# Mutating a nanobody against a LexA-domain protein

The target is a LexA repressor DNA-binding domain-containing protein from Enterobacteriaceae.

Target sequence: MLLQNLTPRQQEVYDLLLFYIRQHGYPPTMKELAGLIGVRSVNAVAEHLKALERKGLINQVRGAARGITIVGNKEPVLAVQLLNALLNHEPGARARAEEFVRLYEGGQ

Starting nanobody, numbered sequentially along its chain: QVQLVQSGGGLVQAGGSLRLSCAASVRNITIILSGWYRQAPGKQRELVADIYRNGMIQYADSGKGRFTISRDNAKNTVYLQMNRLKPEDTAVYYCHAIIKLRYYTEAWGQGTQVTVSS

All structures and binding effects described here are computed predictions, not measurements.

## Y104F + T105E

What happens when the binder's CDR3 loses a hydroxyl and gains an acid? Predicted binding is stronger, and this mutant becomes the running best. Tyr104 hydrogen-bonds to the backbone of target Glu12; Phe104 gives up that bond but rests against Glu12, keeping Asp15, Leu16 and Phe19. The ring may therefore matter more than its hydroxyl. Position 105 only grazes target Phe19 either way, though its contribution cannot be separated.

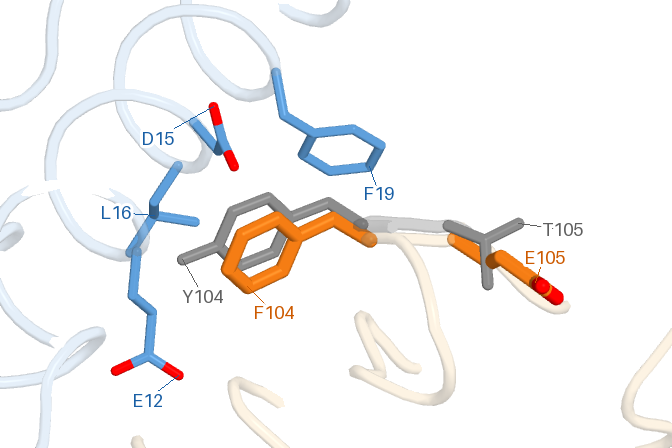
Y104F + T105E near target Glu12, Asp15, Leu16 and Phe19, with the old binder overlaid on the new pose, old side chains gray, new ones orange and target residues blue. Dashes in these pictures mark polar contacts in a single prediction; the discussion ignores those that don't recur across predictions.

## L33K + N54S

How does a lysine in CDR1 fare alongside a serine in CDR2? The pair is predicted to impair binding and is dropped. The binder docks differently: position 33 moves from target Leu36 to Leu16. Asn54's hydrogen bonds to the backbone of target Gly35 and Val39 give way to Ser54's bonds with Glu12, apparently a poor exchange.

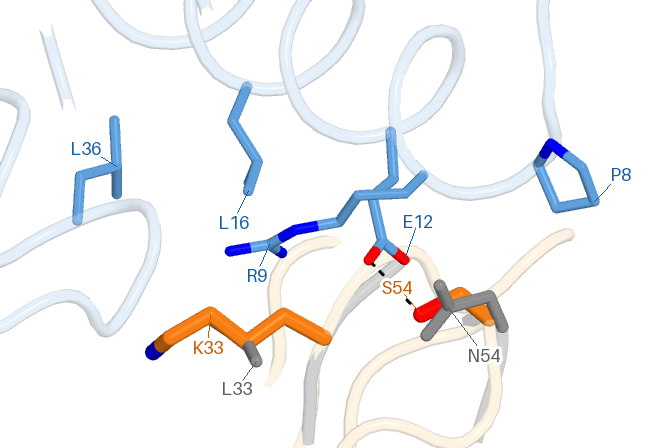
L33K + N54S, with the old binder overlaid on the new pose, near target Pro8, Glu12, Leu16 and Leu36.

## Y52R + R53L

Can CDR2's arginine move back one place, with leucine filling in? Predicted binding is much weaker. Tyr52 lies against target Glu32, Gly35 and Leu36, whereas Arg52 reaches only Gly35. Leu53 keeps the backbone hydrogen bond to Gly35, so the lost aromatic surface is the likelier cause.

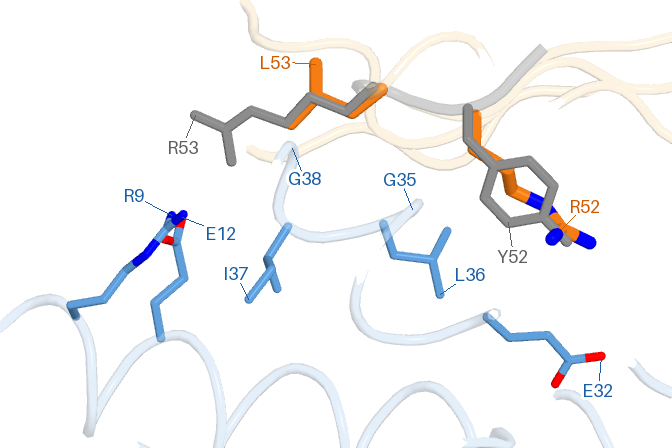
Y52R + R53L beside target Glu32, Gly35, Leu36 and Gly38.

## R53Q + N54L

What about glutamine and leucine side by side in CDR2? This mutant is predicted to bind far worse, and it cannot be placed reliably on the target. In the running best, both positions bond to the backbone of target Gly35, and Asn54 also bonds to Val39. Leucine's side chain cannot form hydrogen bonds, which may contribute.

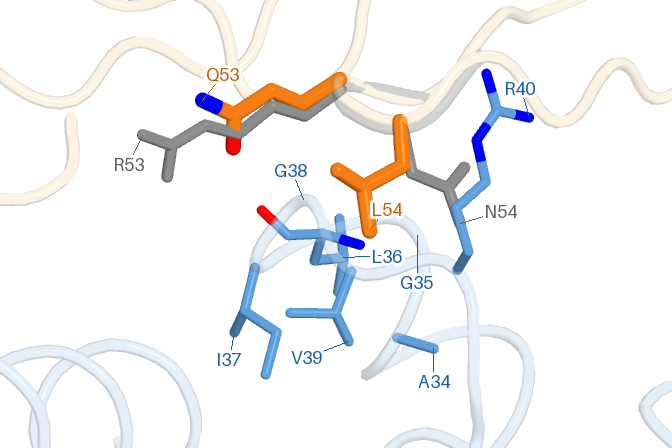
R53Q + N54L laid onto the earlier pose, near target Gly35, Gly38 and Val39.

## R53G + F104P

Does the binder tolerate glycine in CDR2 and proline in CDR3? The predicted effect is strongly negative, and the docking is uncertain. Glycine removes the side chain that meets target Leu36 and Gly38, while proline removes the ring covering Glu12, Asp15, Leu16 and Phe19. Both also alter backbone flexibility, so either could be responsible.

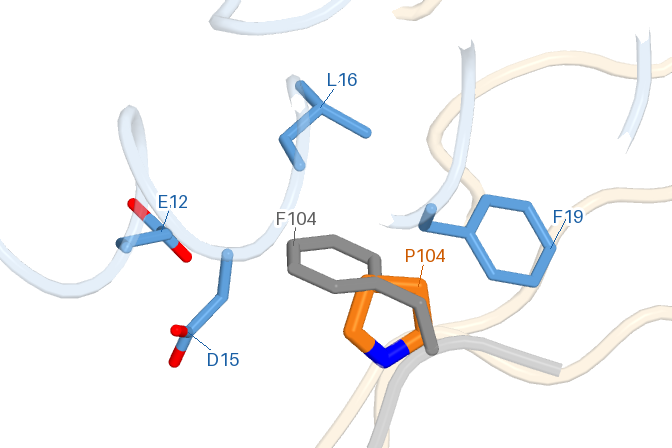
F104P laid onto the earlier pose, near target Glu12, Asp15, Leu16 and Phe19.

## I32V + Y52R + N54D

What follows from a smaller CDR1 residue and two new charges in CDR2? Predicted binding is far weaker. Val32 still touches target Leu36, but Arg52 loses Glu32, and Asp54 loses Gly38 and Val39. Binder Arg53 shifts its hydrogen bond from target Gly35 to Ile37, while binder Leu33 and Met56 let go of Leu36 and Lys31. The loosening seems to spread beyond the mutations.

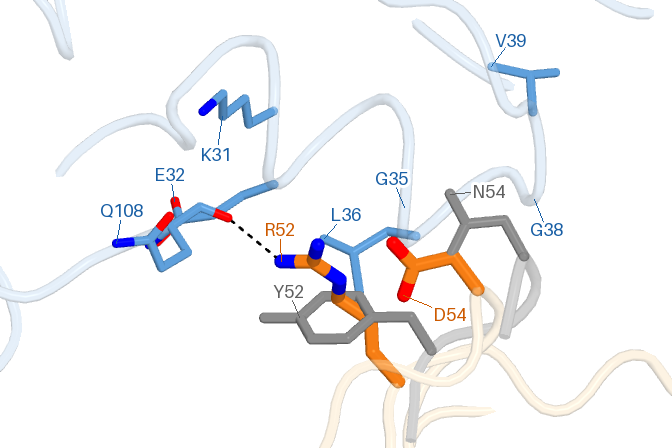
Y52R and N54D near target Glu32, Gly35, Leu36 and Val39.

## Y52F + F104P

Suppose position 52 stays aromatic while 104 becomes proline? The mutant is predicted to bind much worse. Phe52 keeps all of tyrosine's partners, but the binder moves, and Pro104 holds only target Leu16 and Phe19, losing Glu12 and Asp15. That points toward the proline without clearing the phenylalanine.

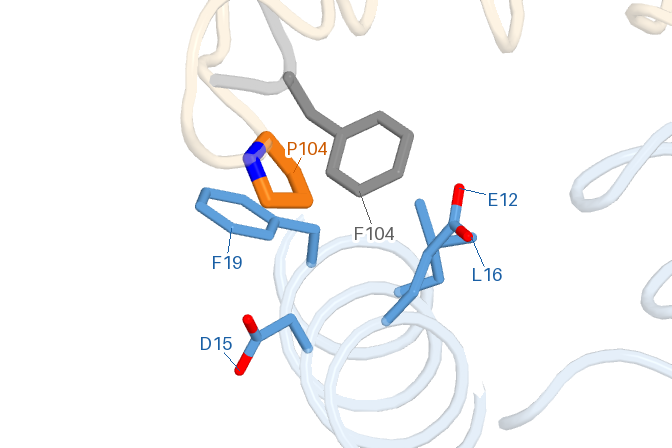
F104P beside target Glu12, Asp15, Leu16 and Phe19.

## Y52H + R53L

Can histidine stand in for the CDR2 tyrosine, with leucine next door? Together they are predicted to impair binding severely. The smaller ring misses target Glu32, Leu53 lacks arginine's contact with Leu36, and binder Phe104 slips off Glu12. Thinner packing across both loops plausibly explains the loss.

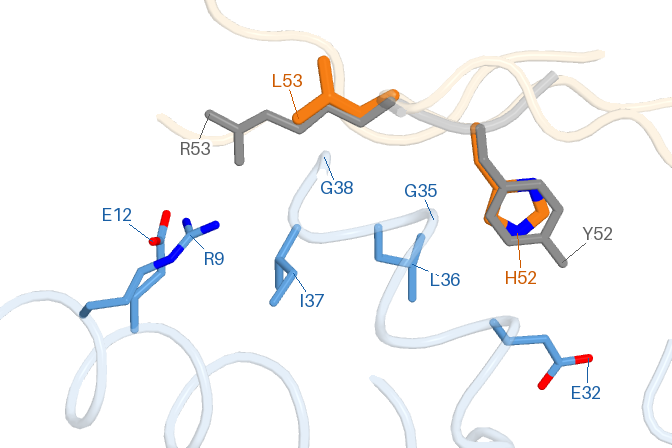
R53L and Y52H near target Glu12, Glu32, Gly35 and Leu36.

## L33W + Y52F + R53K

What does a bulky CDR1 tryptophan do alongside two conservative CDR2 changes? Predicted binding is much weaker. Yet as the binder resettles, Trp33 adds target Phe19, Tyr20, Gln23 and His24, Phe52 adds Tyr20, and binder Asp50 gains a hydrogen bond to His24. Lys53 does lose target Leu36, but the contacts do not explain so large a setback.

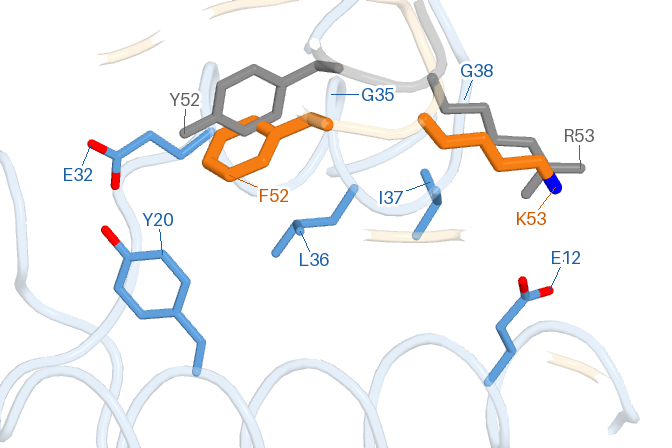
R53K and Y52F near target Tyr20, Glu32, Gly35 and Leu36.

## F104Y + E106H

What if CDR3 regains its tyrosine and takes a histidine? The predicted effect is negative, so Y104F + T105E remains the running best. Tyr104 restores the bond to target Glu12's backbone. His106 presses against Phe19 and Gln23, which glutamate only brushes, and hydrogen-bonds to Gln23. New hydrogen bonds may not repay the cost of shedding water from polar groups.

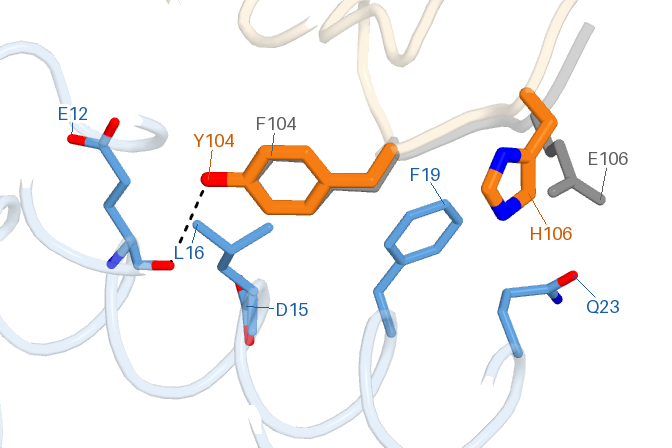
F104Y + E106H beside target Glu12, Phe19 and Gln23.

## I32N + R53L + Q58K

How does asparagine in CDR1 combine with leucine and lysine in CDR2? The trio is predicted to improve binding and joins the running best. In an adjusted orientation, Asn32 touches target Leu16 and hydrogen-bonds to the backbone of Leu36, which isoleucine only leans against. Leu53 keeps the Gly35 bond and removes a positive charge near target Arg9. Unlike the unengaged glutamine, Lys58 forms a salt bridge with target Glu32, although it also nears Arg66. Any of these could help, and Leu53's earlier setbacks may reflect the accompanying loss of Tyr52.

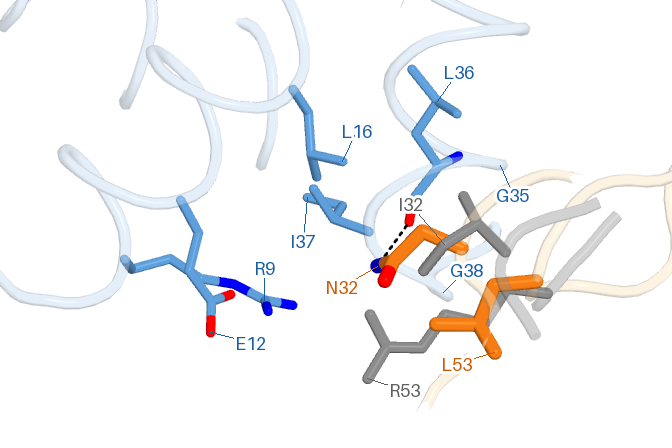
R53L and I32N near target Arg9, Leu16, Gly35 and Leu36.

## N32S + Y52K + K100L

What comes of changing one residue in each CDR? Predicted binding is far weaker, with no dependable docking. The mutations remove Asn32, bonded to target Leu36; Tyr52, which now also hydrogen-bonds to target Tyr20; and Lys100, which forms a salt bridge with target Glu12. The blame cannot be divided among them.

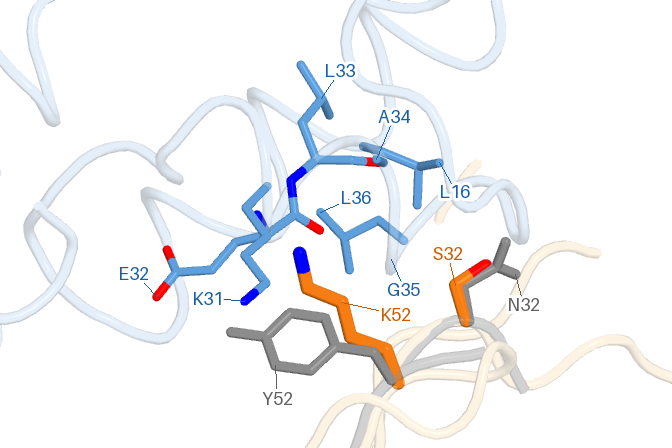
Y52K and N32S laid onto the earlier pose, near target Leu16, Glu32, Gly35 and Leu36.

## N32L + S34G + K58E

What if CDR1 takes leucine and glycine while CDR2 reverses a charge? Predicted binding is about the same, and the running best stands. Leu32 trades the hydrogen bond for hydrophobic contact with target Leu16 and Leu36; position 34 stays out of contact. Glu58 loses both the attraction to target Glu32 and the repulsion from Arg66, and CDR3 sheds contacts with Glu12 and Phe19 as the binder shifts. Gains and losses may cancel.

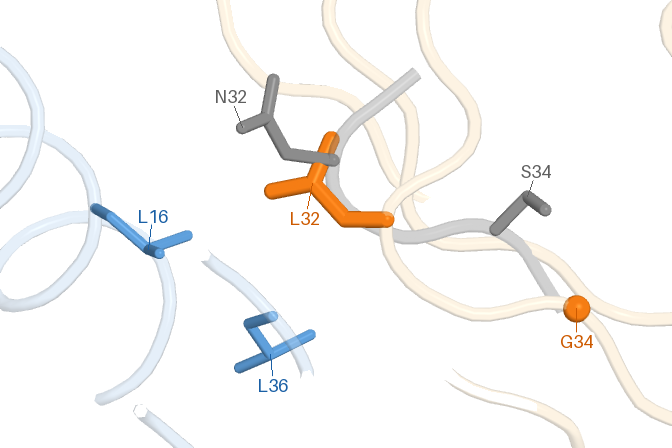
N32L and S34G near target Leu16 and Leu36.

## L33I + I98Y

Can CDR1 accept a leucine isomer while CDR3 takes a larger ring? The mutant is predicted to bind far worse, and its placement is unreliable. Binder Leu33 sits against target Tyr20 and Leu36, and Ile98 against Phe19, Tyr20 and Gln23. These neighboring hydrophobic sites may be sensitive to shape.

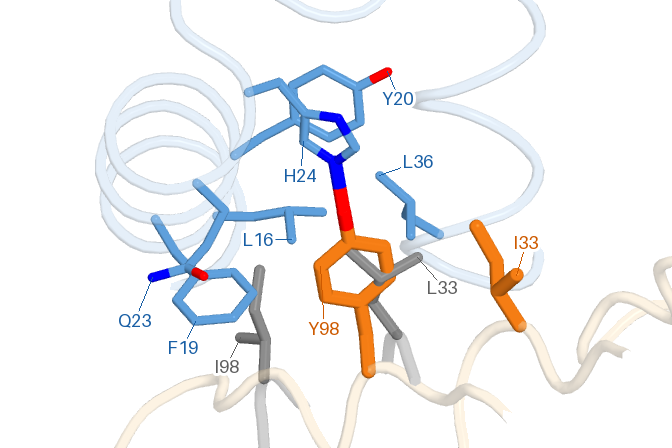
I98Y and L33I near target Phe19, Tyr20, Gln23 and Leu36.

## I99V + E106S

What about shortening two CDR3 side chains? The predicted effect is strongly negative. Position 99 has no lasting target contact either way. Glu106 touches target Phe19 and forms a salt bridge with Arg22, whereas Ser106 bonds to Glu12 and Asp15 in a displaced binder. That repositioning may be the cost.

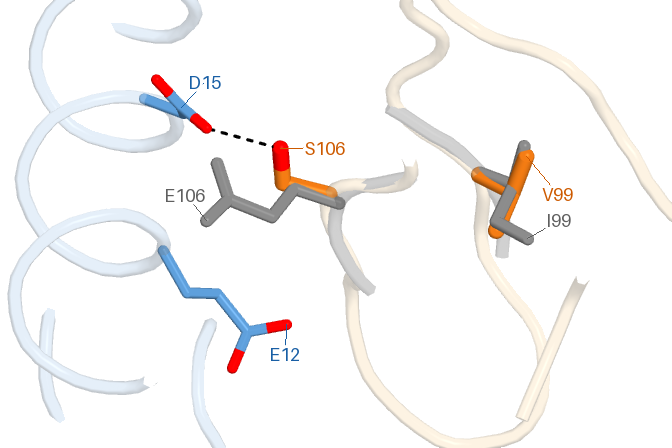
E106S and I99V near target Glu12 and Asp15, with the old binder overlaid on the new pose.

## L33V + L53P + F104K

How do valine, proline and lysine fare across the three loops? They are predicted to impair binding greatly, leaving no trustworthy arrangement. Valine shortens the side chain facing target Tyr20 and Leu36. Proline lacks the backbone NH that position 53 may need for bonding to Gly35, and lysine replaces the ring beside Leu16 and Phe19 with a charge. Each is a plausible culprit.

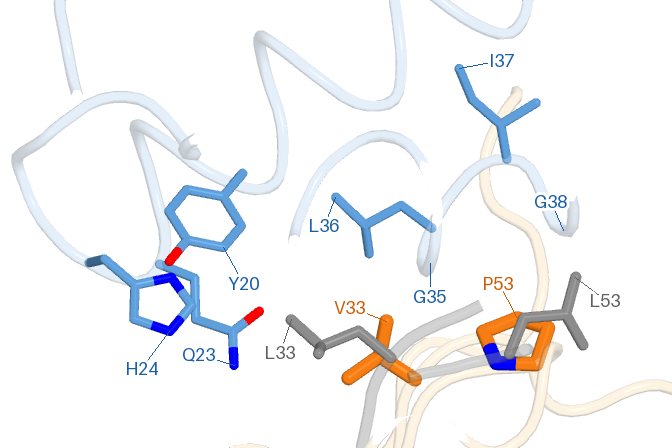
L33V and L53P near target Tyr20, Gly35, Leu36 and Gly38.

## R102S + E106A

What happens when two charged CDR3 residues become small and neutral? Predicted binding is stronger, and both mutations enter the running best. Neither residue at 102 holds the target. Ala106 gives up the Arg22 salt bridge but nestles against target Phe19 and Gln23, while binder Trp108 gains a hydrogen bond to Gln23. A small nonpolar group may allow a closer fit, though R102S could contribute indirectly.

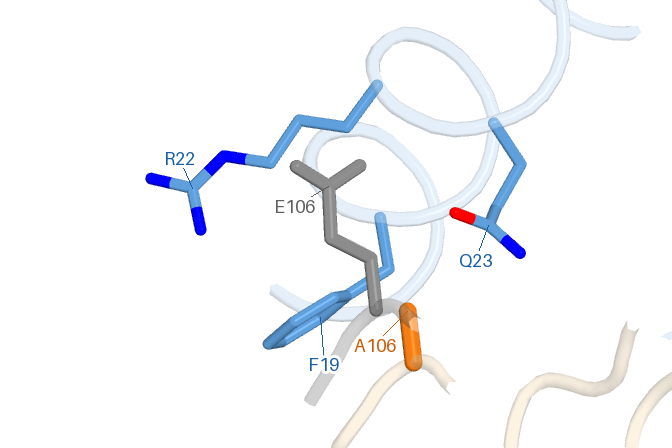
E106A beside target Phe19, Arg22 and Gln23.

## L53T + I98M

Will threonine in CDR2 and methionine in CDR3 serve? This mutant is predicted to bind much worse and has no convincing placement. Threonine branches close to the backbone that bonds to target Gly35, while flexible methionine may fit Phe19, Tyr20 and Gln23 less snugly than isoleucine. Both explanations remain conjecture.

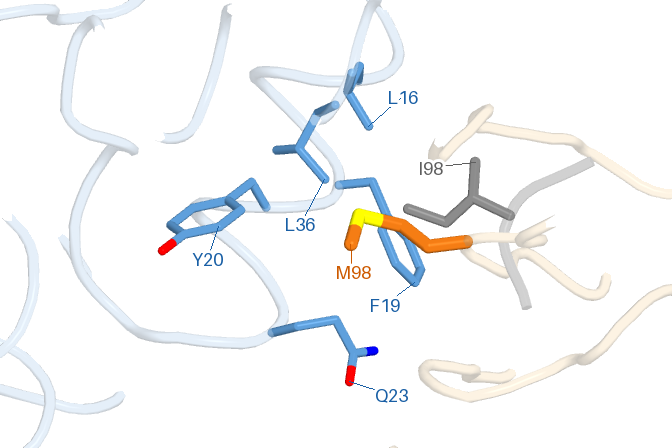
I98M near target Phe19, Tyr20 and Gln23.

## What the target asks of a binder

The best design overall carries I32N + R53L + Q58K + R102S + Y104F + T105E + E106A. It is predicted to bind far better than the starting nanobody, with a confidently modelled interface.

Final sequence: QVQLVQSGGGLVQAGGSLRLSCAASVRNITINLSGWYRQAPGKQRELVADIYLNGMIKYADSGKGRFTISRDNAKNTVYLQMNRLKPEDTAVYYCHAIIKLSYFEAAWGQGTQVTVSS

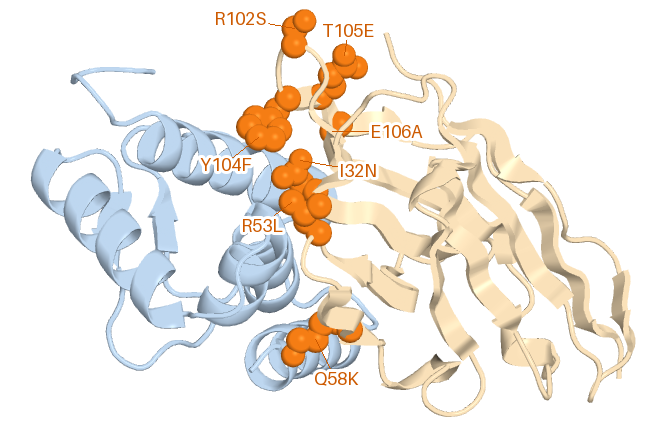
The whole final complex, with the target pale blue, the binder pale orange and side chains that differ from the start as orange spheres.

The predictions favor hydrophobic cover for target Leu16, Phe19, Tyr20 and Leu36: leucine at binder position 33, tyrosine at 52, isoleucine at 98, phenylalanine at 104 and a small alanine at 106. They also favor hydrogen bonds to the target's backbone, from binder Leu53 and Asn54 to Gly35 and from Asn54 to Val39. Binder Tyr37, His96 and Trp108 bond to target Gln23, and Asp50 to His24, though none of these is mutated here.

Positions 32 and 58 appear more forgiving. Asn32 bonds to target Leu36 and Lys58 ends up bonded to Gly107, yet a mutant replacing both holds level. Salt bridges to target Glu32 and Arg22 seem dispensable.

The predictions disfavor proline at binder positions 53 and 104, and every mutant that replaces Leu33, Tyr52, Asn54 or Ile98. Because mutations always come in combination, these preferences are inferences, and extra contacts alone do not ensure stronger predicted binding.